# Mutating a minibinder against lysozyme

The target was lysozyme from Enterobacterales.

Target sequence: MTEAIQKEYTKKECDVLLDKTLYKYTIVLNNLPVMPVSTTVGFLDFAYNAGINAANNSTVKKRLAEGNYVQASKAVLQWRYVSQKKPDYSKGRWEHRNGKYYYDCSQYHQGKPNKLCYGLYTRRLMESELLAGTMTNKEEIQSYIHRFGK

Starting binder: MEEFLKFLKALGFKNEEELEDEIFDLLDFLELSQKMQKLKKEGGSDAEKEYEKHKKEQEKVKEKMKKKKKEKIEEKEKKKKQ

This is the structural model for those sequences.
């Protein structure tokens, strides 16, 4: 394959990926009002991380559709659990429900968080802050996202 | 925070500079989609006119995004050959 042909495939592949990504996130925002920029960013991050189907059916989206950004910001914090068939009590407390054990990734055990899943909780905190709509300026949002990259 | 950067990379952004510049084009595109959806539900000749206005604006944003991505691919190909 010539170098010119390879460059054309790369450009076409980028255009296709962009079109798919734009369509996917257009659907995620279906039936929501126009929202503050930070609220939109927070919900998009949640949809990416938790999955689009989960986000579309979530209490988070229901609160956004009502225009209740504070309640949406609280609702996203409910997505801080991981589950497995058996608990590991060396890591802390587990809640048994419907045949599975759920671990709250926000908890500290023996003064330390579970490093394997605490990042899920901090991600929900970031999404919660964004969802609340308190950052209305693009520069504020960029600074906030940048701090999370460090 | 690595997870949020992975999300943005899945949207086609490769670094923090791209993040700061291109995420707002995405947000502009999506806001126009929401406005168009609302207008489509409202209906009527006034809503149809406003819908077409937003559609034209949205295509400009999409073309801007495509142009930026092509420029960055070309820059990477140029550096790789050095």
């Amino acid at each position: 394959m010539t170098e010119a042909i390879q460059k054309e495939y790369t450009k076409k592949e980028c255009d296709v990926l962009l079109d798919k990504t734009l369509y996917k996130y257009t659907i995620v925002l279906n039936n929501l009002p126009v929202m503050p920029v930070s609220t939109t960013v927070g919900f998009l991050d949640f949809a990416y991380n938790a999955g689009i189907n989960a986000a579309n059916n979530s209490t988070v989206k229901k609160r956004l559709a009502e225009g209740n950004y504070v309640q949406a910001s609280k609702a996203v914090l409910q997505w801080r659990y991981v589950s497995q068939k058996k608990p590991d009590y060396s890591k802390g407390r587990w809640e048994h429900r419907n045949g599975k054990y759920y671990y709250d990734c926000s908890q500290y055990h023996q003064g330390k968080p579970n490093k394997l899943c605490y990042g899920l909780y901090t991600r929900r905190l970031m999404e919660s802050e964004l969802l609340a709509g308190t950052m209305t300026n693009k520069e504020e949002i960029q600074s906030y996202i940048h701090r999370f990259g460090k | 925070m690595e997870e949020f950067l992975k999300f943005l990379k899945a949207l086609g952004f490769k670094n923090e500079e791209e993040l700061e510049d291109e995420i707002f084009d995405l947000l502009d595109f999506l806001e126009l989609s929401q406005k168009m959806q609302k207008l489509k539900k409202e209906g009527g000749s006034d809503a149809e006119k406003e819908y077409e206005k937003h559609k034209k604006e949205q295509e400009k944003v999409k073309e801007k995004m495509k142009k930026k991505k092509k420029e960055k691919i070309e820059e990477k190909e140029k550096k790789k050959k050095q």

All structures and outcomes here are computed predictions, untested by experiment.

## F4H/E20Q

In the F4H/E20Q variant, the predicted interaction with the target was weakened. Binder F4 had rested against target V41, M126 and I145, and binder E20 against target Q142. The variant could not be placed reliably, perhaps because polar histidine suited that hydrophobic patch poorly. The starting binder remained the working design.

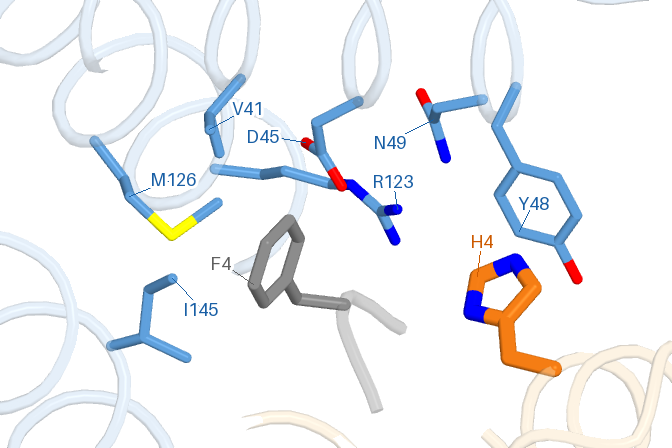
F4H overlaid on the earlier pose near target V41, M126 and I145, with the old side chain gray, the new one orange and target residues blue. Dashes in these pictures mark polar contacts in a single prediction; the description keeps to bonds found in a majority of the models.

## L27G/Q37K/K62R

For L27G/Q37K/K62R, the predicted outcome was a loss of affinity, with no dependable binding mode. Glycine removed a side chain that had covered target T40 and V41, and tends to loosen helices. Binder Q37's hydrogen bonds to target N30 and N31 were also at risk, whereas R62 kept the charge that had paired with target D19.

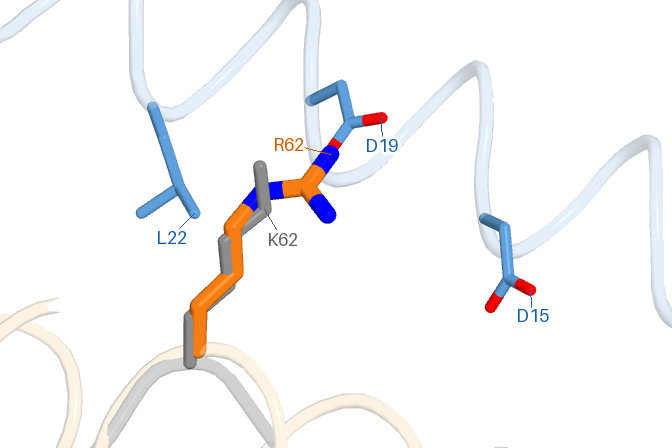
K62R overlaid on the earlier pose, near target D15, D19 and L22.

## K6I/F7L/Q37F

When K6I/F7L/Q37F was introduced, predicted affinity fell. Binder K6 had bonded to target Y48 through the backbone, and F7 had lain against target L44, D45 and Y48. The new arrangement was uncertain, but phenylalanine could not have reproduced the side-chain hydrogen bonds of binder Q37.

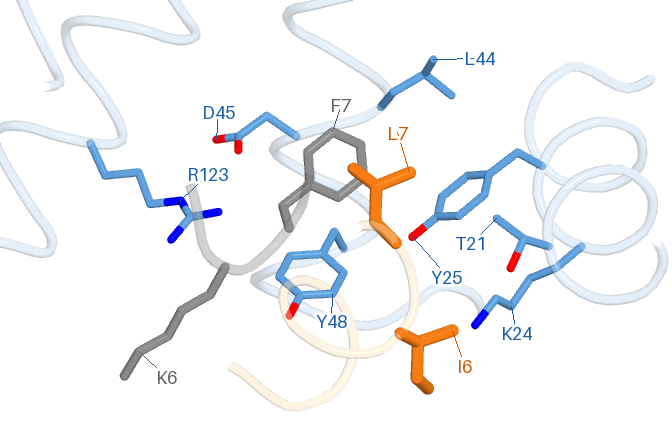
F7L and K6I overlaid on the earlier pose, near target L44, D45 and Y48.

## M1F/E3I

It seemed that M1F/E3I left predicted affinity about where it was. Binder position 1 lost target F148 and G149, and position 3 lost its salt bridge to target R123, suggesting that these contacts were dispensable. The working design was unchanged.

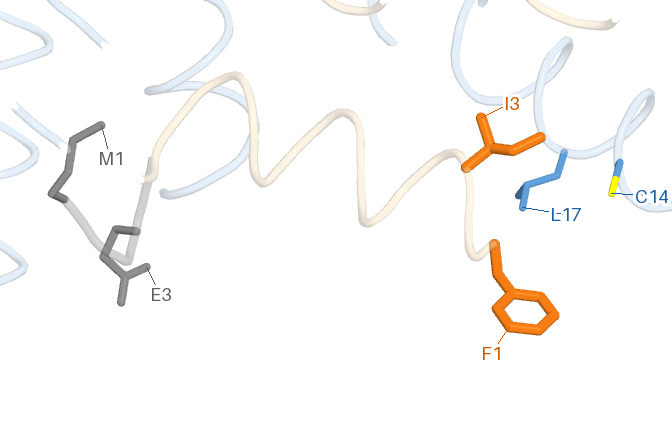
M1F and E3I near target C14 and L17, with the old binder overlaid on the new pose.

## E3R/F4Y/F29I

With E3R/F4Y/F29I, modelled binding was poorer and its geometry unresolved. Binder R3 put a positive charge where glutamate had paired with target R123, Y4 added a hydroxyl at a hydrophobic contact, and I29 replaced the ring touching target L22. Any could have contributed.

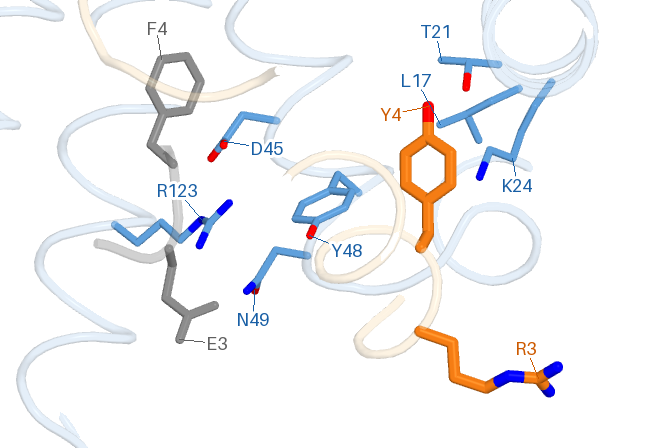
F4Y and E3R overlaid on the earlier pose, near target D45, Y48 and R123.

## L11I/L27F/E74H

In the L11I/L27F/E74H variant, the predicted interaction was roughly preserved. The binder shifted, and its larger F27 reached target V37 and L44 as well as T40 and V41. Binder position 11 lost target T21 and Y25, and position 74 its salt bridge to target K11. Gains and losses may have cancelled, and nothing was carried forward.

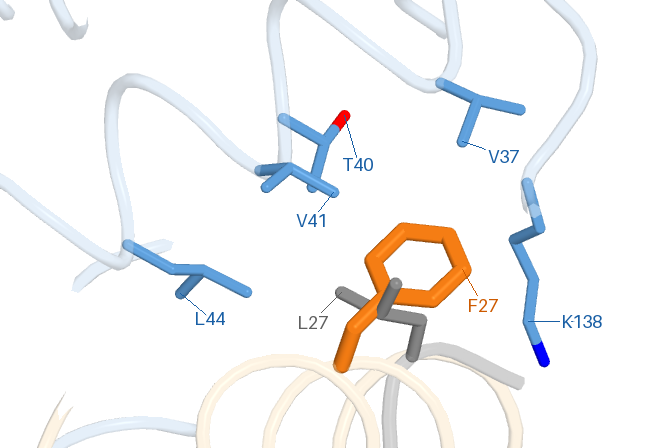
L27F beside target V37, T40, V41 and L44.

## E20K/F24K/Q37E

For E20K/F24K/Q37E, the prediction was reduced affinity, without a trustworthy pose. Binder F24 had nestled among target V37, K138, I141 and Q142, with E20 alongside. The new lysines plausibly sacrificed hydrophobic packing and repelled target K138, though binder Q37 changed too.

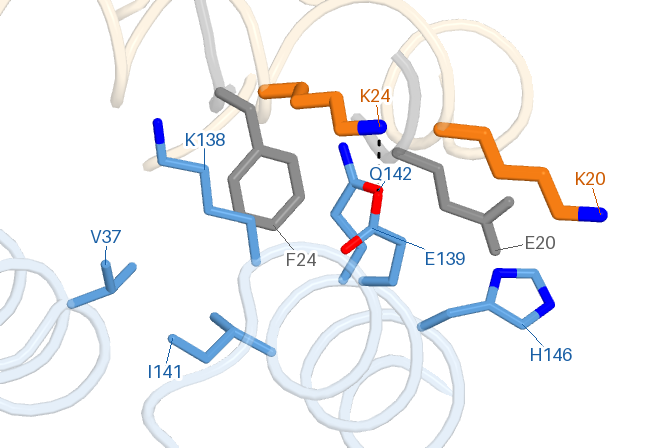
F24K and E20K near target V37, K138, I141 and Q142.

## F4Y/L8V/F29V

When F4Y/L8V/F29V was made, predicted affinity dropped, and the model settled on no clear complex. Binder L8 had made no lasting target contact. The hydroxyl at binder position 4 and the lost ring beside target L22 were again suspects, although valine's low helix propensity could also have mattered.

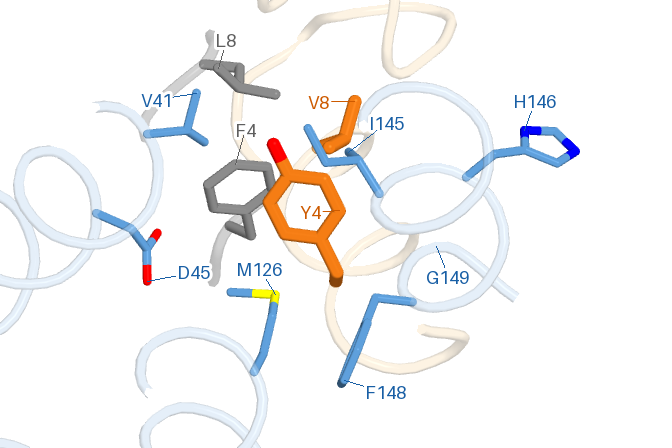
F4Y and L8V overlaid on the earlier pose, near target V41, M126 and I145.

## L26Q/Q34R

L26Q/Q34R appeared to leave predicted affinity lower, with the binder's placement in doubt. Binder L26 had only grazed target L22, while Q34 had touched target L29 and V34 and bonded to the backbone of L32 and P33. Long, charged arginine may have fitted poorly there, or Q26 may have disturbed the binder's own packing.

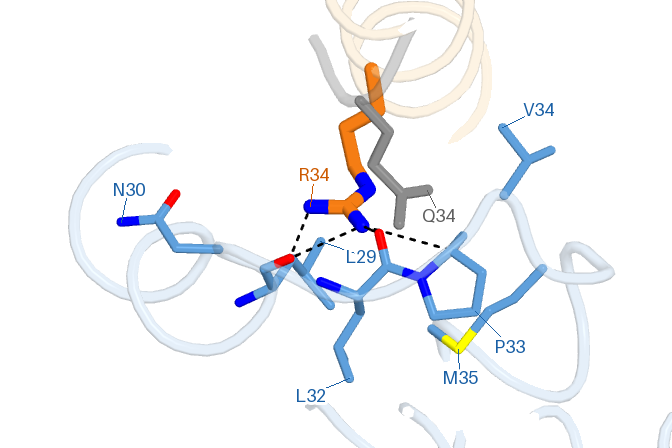
Q34R near target L29, L32, P33 and V34.

## I23F/K70H

With I23F/K70H, binding was predicted to be far better. Binder I23 had scarcely reached target I145, whereas the larger F23 packed against target V41. Binder H70 stayed against target K11 and gained a hydrogen bond to D15. Either could have outweighed the packing lost at target I141, T40 and L18. This became the working design.

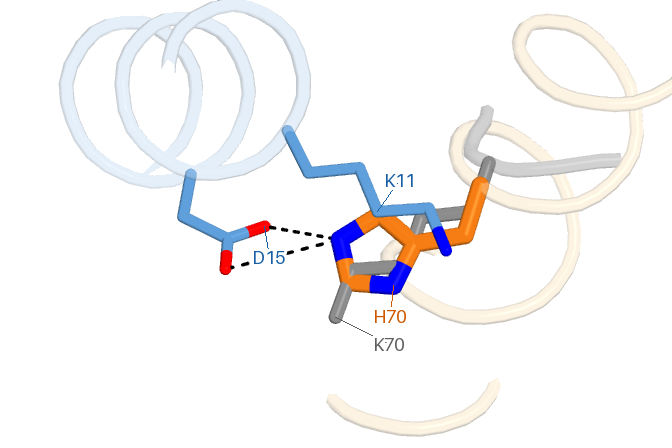
K70H beside target K11 and D15.

## F7I/Q34L

In the F7I/Q34L variant, the modelled interaction was about as strong as before. Binder position 7 left target L44, D45 and Y48 for M126. Binder L34 gave up glutamine's hydrogen bonds but packed against target L29, L32 and V34, so nonpolar contact could apparently substitute here. Neither mutation was kept.

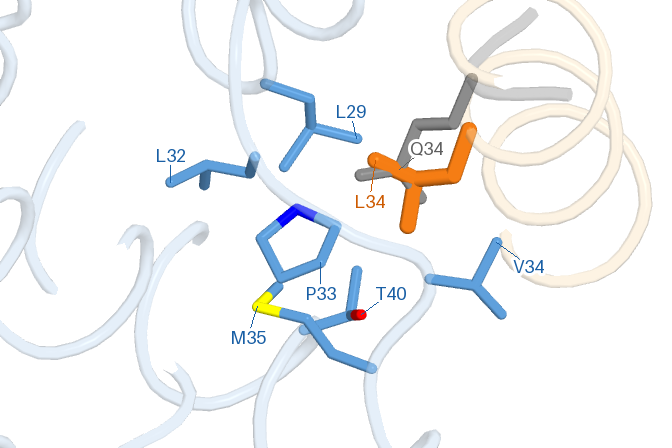
Q34L among target L29, L32, P33 and V34.

## E20A/F23M/F24M

For E20A/F23M/F24M, the predicted outcome was a large gain of affinity, giving a new working design. Binder A20 added target K138 and I141 to its contact with Q142. Binder M23 moved from target V41 to I141, Y144 and I145, and M24 exchanged target Q142 for I141 while keeping K138.

Smaller and more flexible side chains may have let the helices seat differently. The pose shifted, bringing binder M1 onto target Y25 and L44, while binder E2 took over from E3 in pairing with target R123.

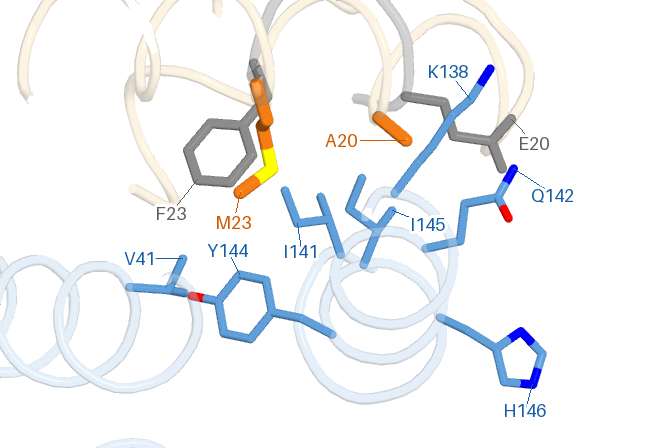
E20A and F23M near target K138, I141, Q142, Y144 and I145.

## A20E/M24Y/E74S

When A20E/M24Y/E74S was introduced, predicted affinity rose, and the variant became the working design. The restored binder E20 now lay against target I145, Y24 kept target I141, and S74 replaced a salt bridge to target K11 with a hydrogen bond. Salt bridges to target K138 disappeared, but binder M1 gained target V41 and binder E2 gained Y144 and F148. Those distant additions may have helped, though no single mutation could be credited.

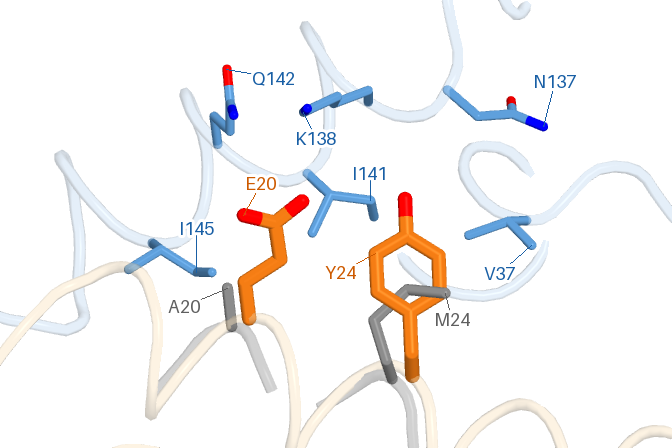
A20E and M24Y near target K138, I141, Q142 and I145.

## L11F/Y24M/M65Q

It seemed that L11F/Y24M/M65Q left predicted affinity far lower, with no credible docking arrangement. Methionine had already been accommodated at binder position 24, beside target I141. Suspicion therefore fell more on crowding by binder F11, where leucine had met target Y9 and C14, or on polar Q65 facing target L18.

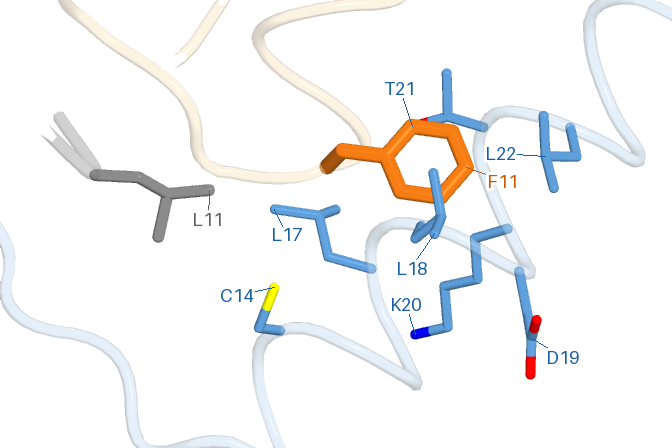
L11F overlaid on the earlier pose, near target C14, L17 and L18.

## A10V/Y24E

With A10V/Y24E, binding was expected to be much poorer. The binder shifted: its position 10, formerly brushing target Q6, K7 and Y9, now met Y48, and its M1 lost target Y25 and V41. Binder E24 left target I141 and only skimmed Q142. As with lysine earlier, charge seemed a poor replacement for a ring, although V10 may have shared responsibility.

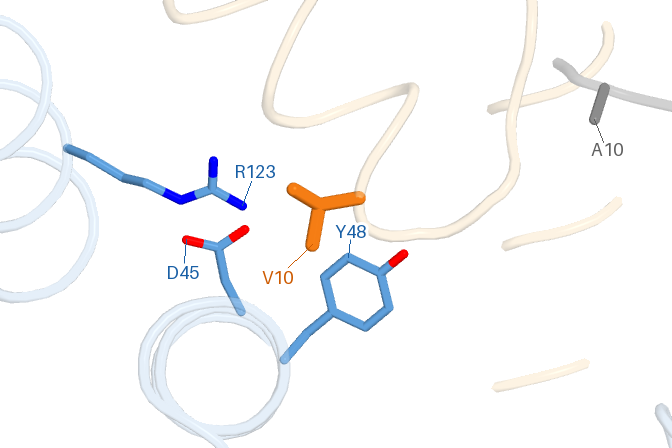
A10V near target D45, Y48 and R123, with the old binder overlaid on the new pose.

## E2K/L5F/S74I

In the E2K/L5F/S74I variant, the predicted interaction was greatly weakened. Binder position 2 lost target R123, Y144 and F148, position 5 lost Y144 and F148, and position 74 lost its hydrogen bond to target K11. Charge reversal and added bulk plausibly dislodged the first helix, and binder E3's renewed pairing with target R123 did not compensate.

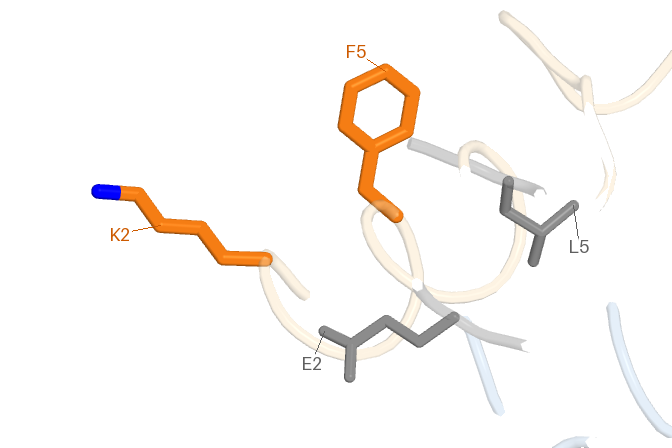
E2K and L5F, with the old binder overlaid on the new pose and no target residue near enough to draw.

## F4E/F7M/L11I

For F4E/F7M/L11I, the prediction was a large loss of affinity. Binder position 4 lost target Y25, position 7 lost target Y9, C14 and L17, and position 11 slid from target Y9 and C14 to T21. Removing both rings probably unseated the first helix, whose M1 also left target Y25 and V41.

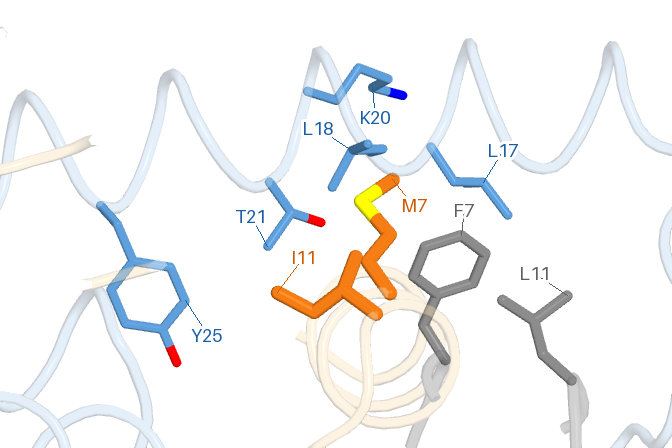
F7M and L11I near target L17, T21 and Y25, with the old binder overlaid on the new pose.

## What the target asks of a binder

The best design came from the A20E/M24Y/E74S variant and differed from the start by I23M/F24Y/K70H/S74 in place of E74. It was predicted to bind far better, with a confidently modelled interface.

Final binder: MEEFLKFLKALGFKNEEELEDEMYDLLDFLELSQKMQKLKKEGGSDAEKEYEKHKKEQEKVKEKMKKKKHEKISEKEKKKKQ

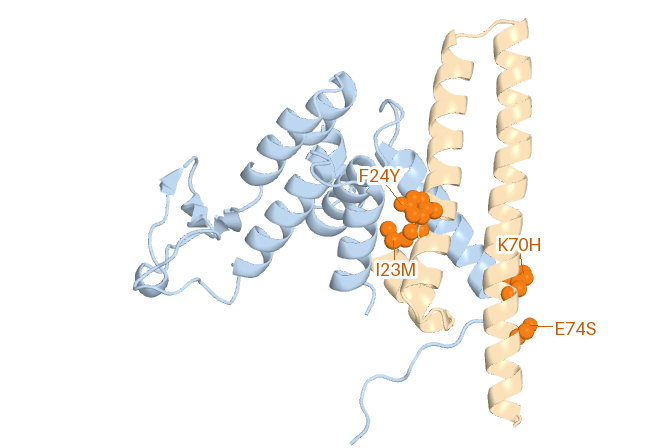
The final complex, with the target pale blue, the binder pale orange and the side chains that differ from the start as orange spheres.

The predictions favored hydrophobic side chains on the binder's second helix: M23 against target V41, I141, Y144 and I145, an uncharged ring or methionine at binder position 24 beside target I141, and leucine or phenylalanine at binder position 27 over target T40 and V41. In the first helix they favored binder M1 and F4 on target Y25, binder L5 on target Y144 and F148, and binder F7 and L11 on target Y9 and C14.

Around this core, the preferred polar pairs were binder E2 with target R123, binder Q37 with target N30 and N31, binder H70 with target D15, and binder S74 with target K11. Binder position 34 accepted glutamine or leucine.

The predictions argued against charge at binder position 24, polar groups at 4, lysine at 2, glycine at 27, arginine at 34, and replacing F29 or Q37. Because mutations always came in groups, each of these preferences remains an inference.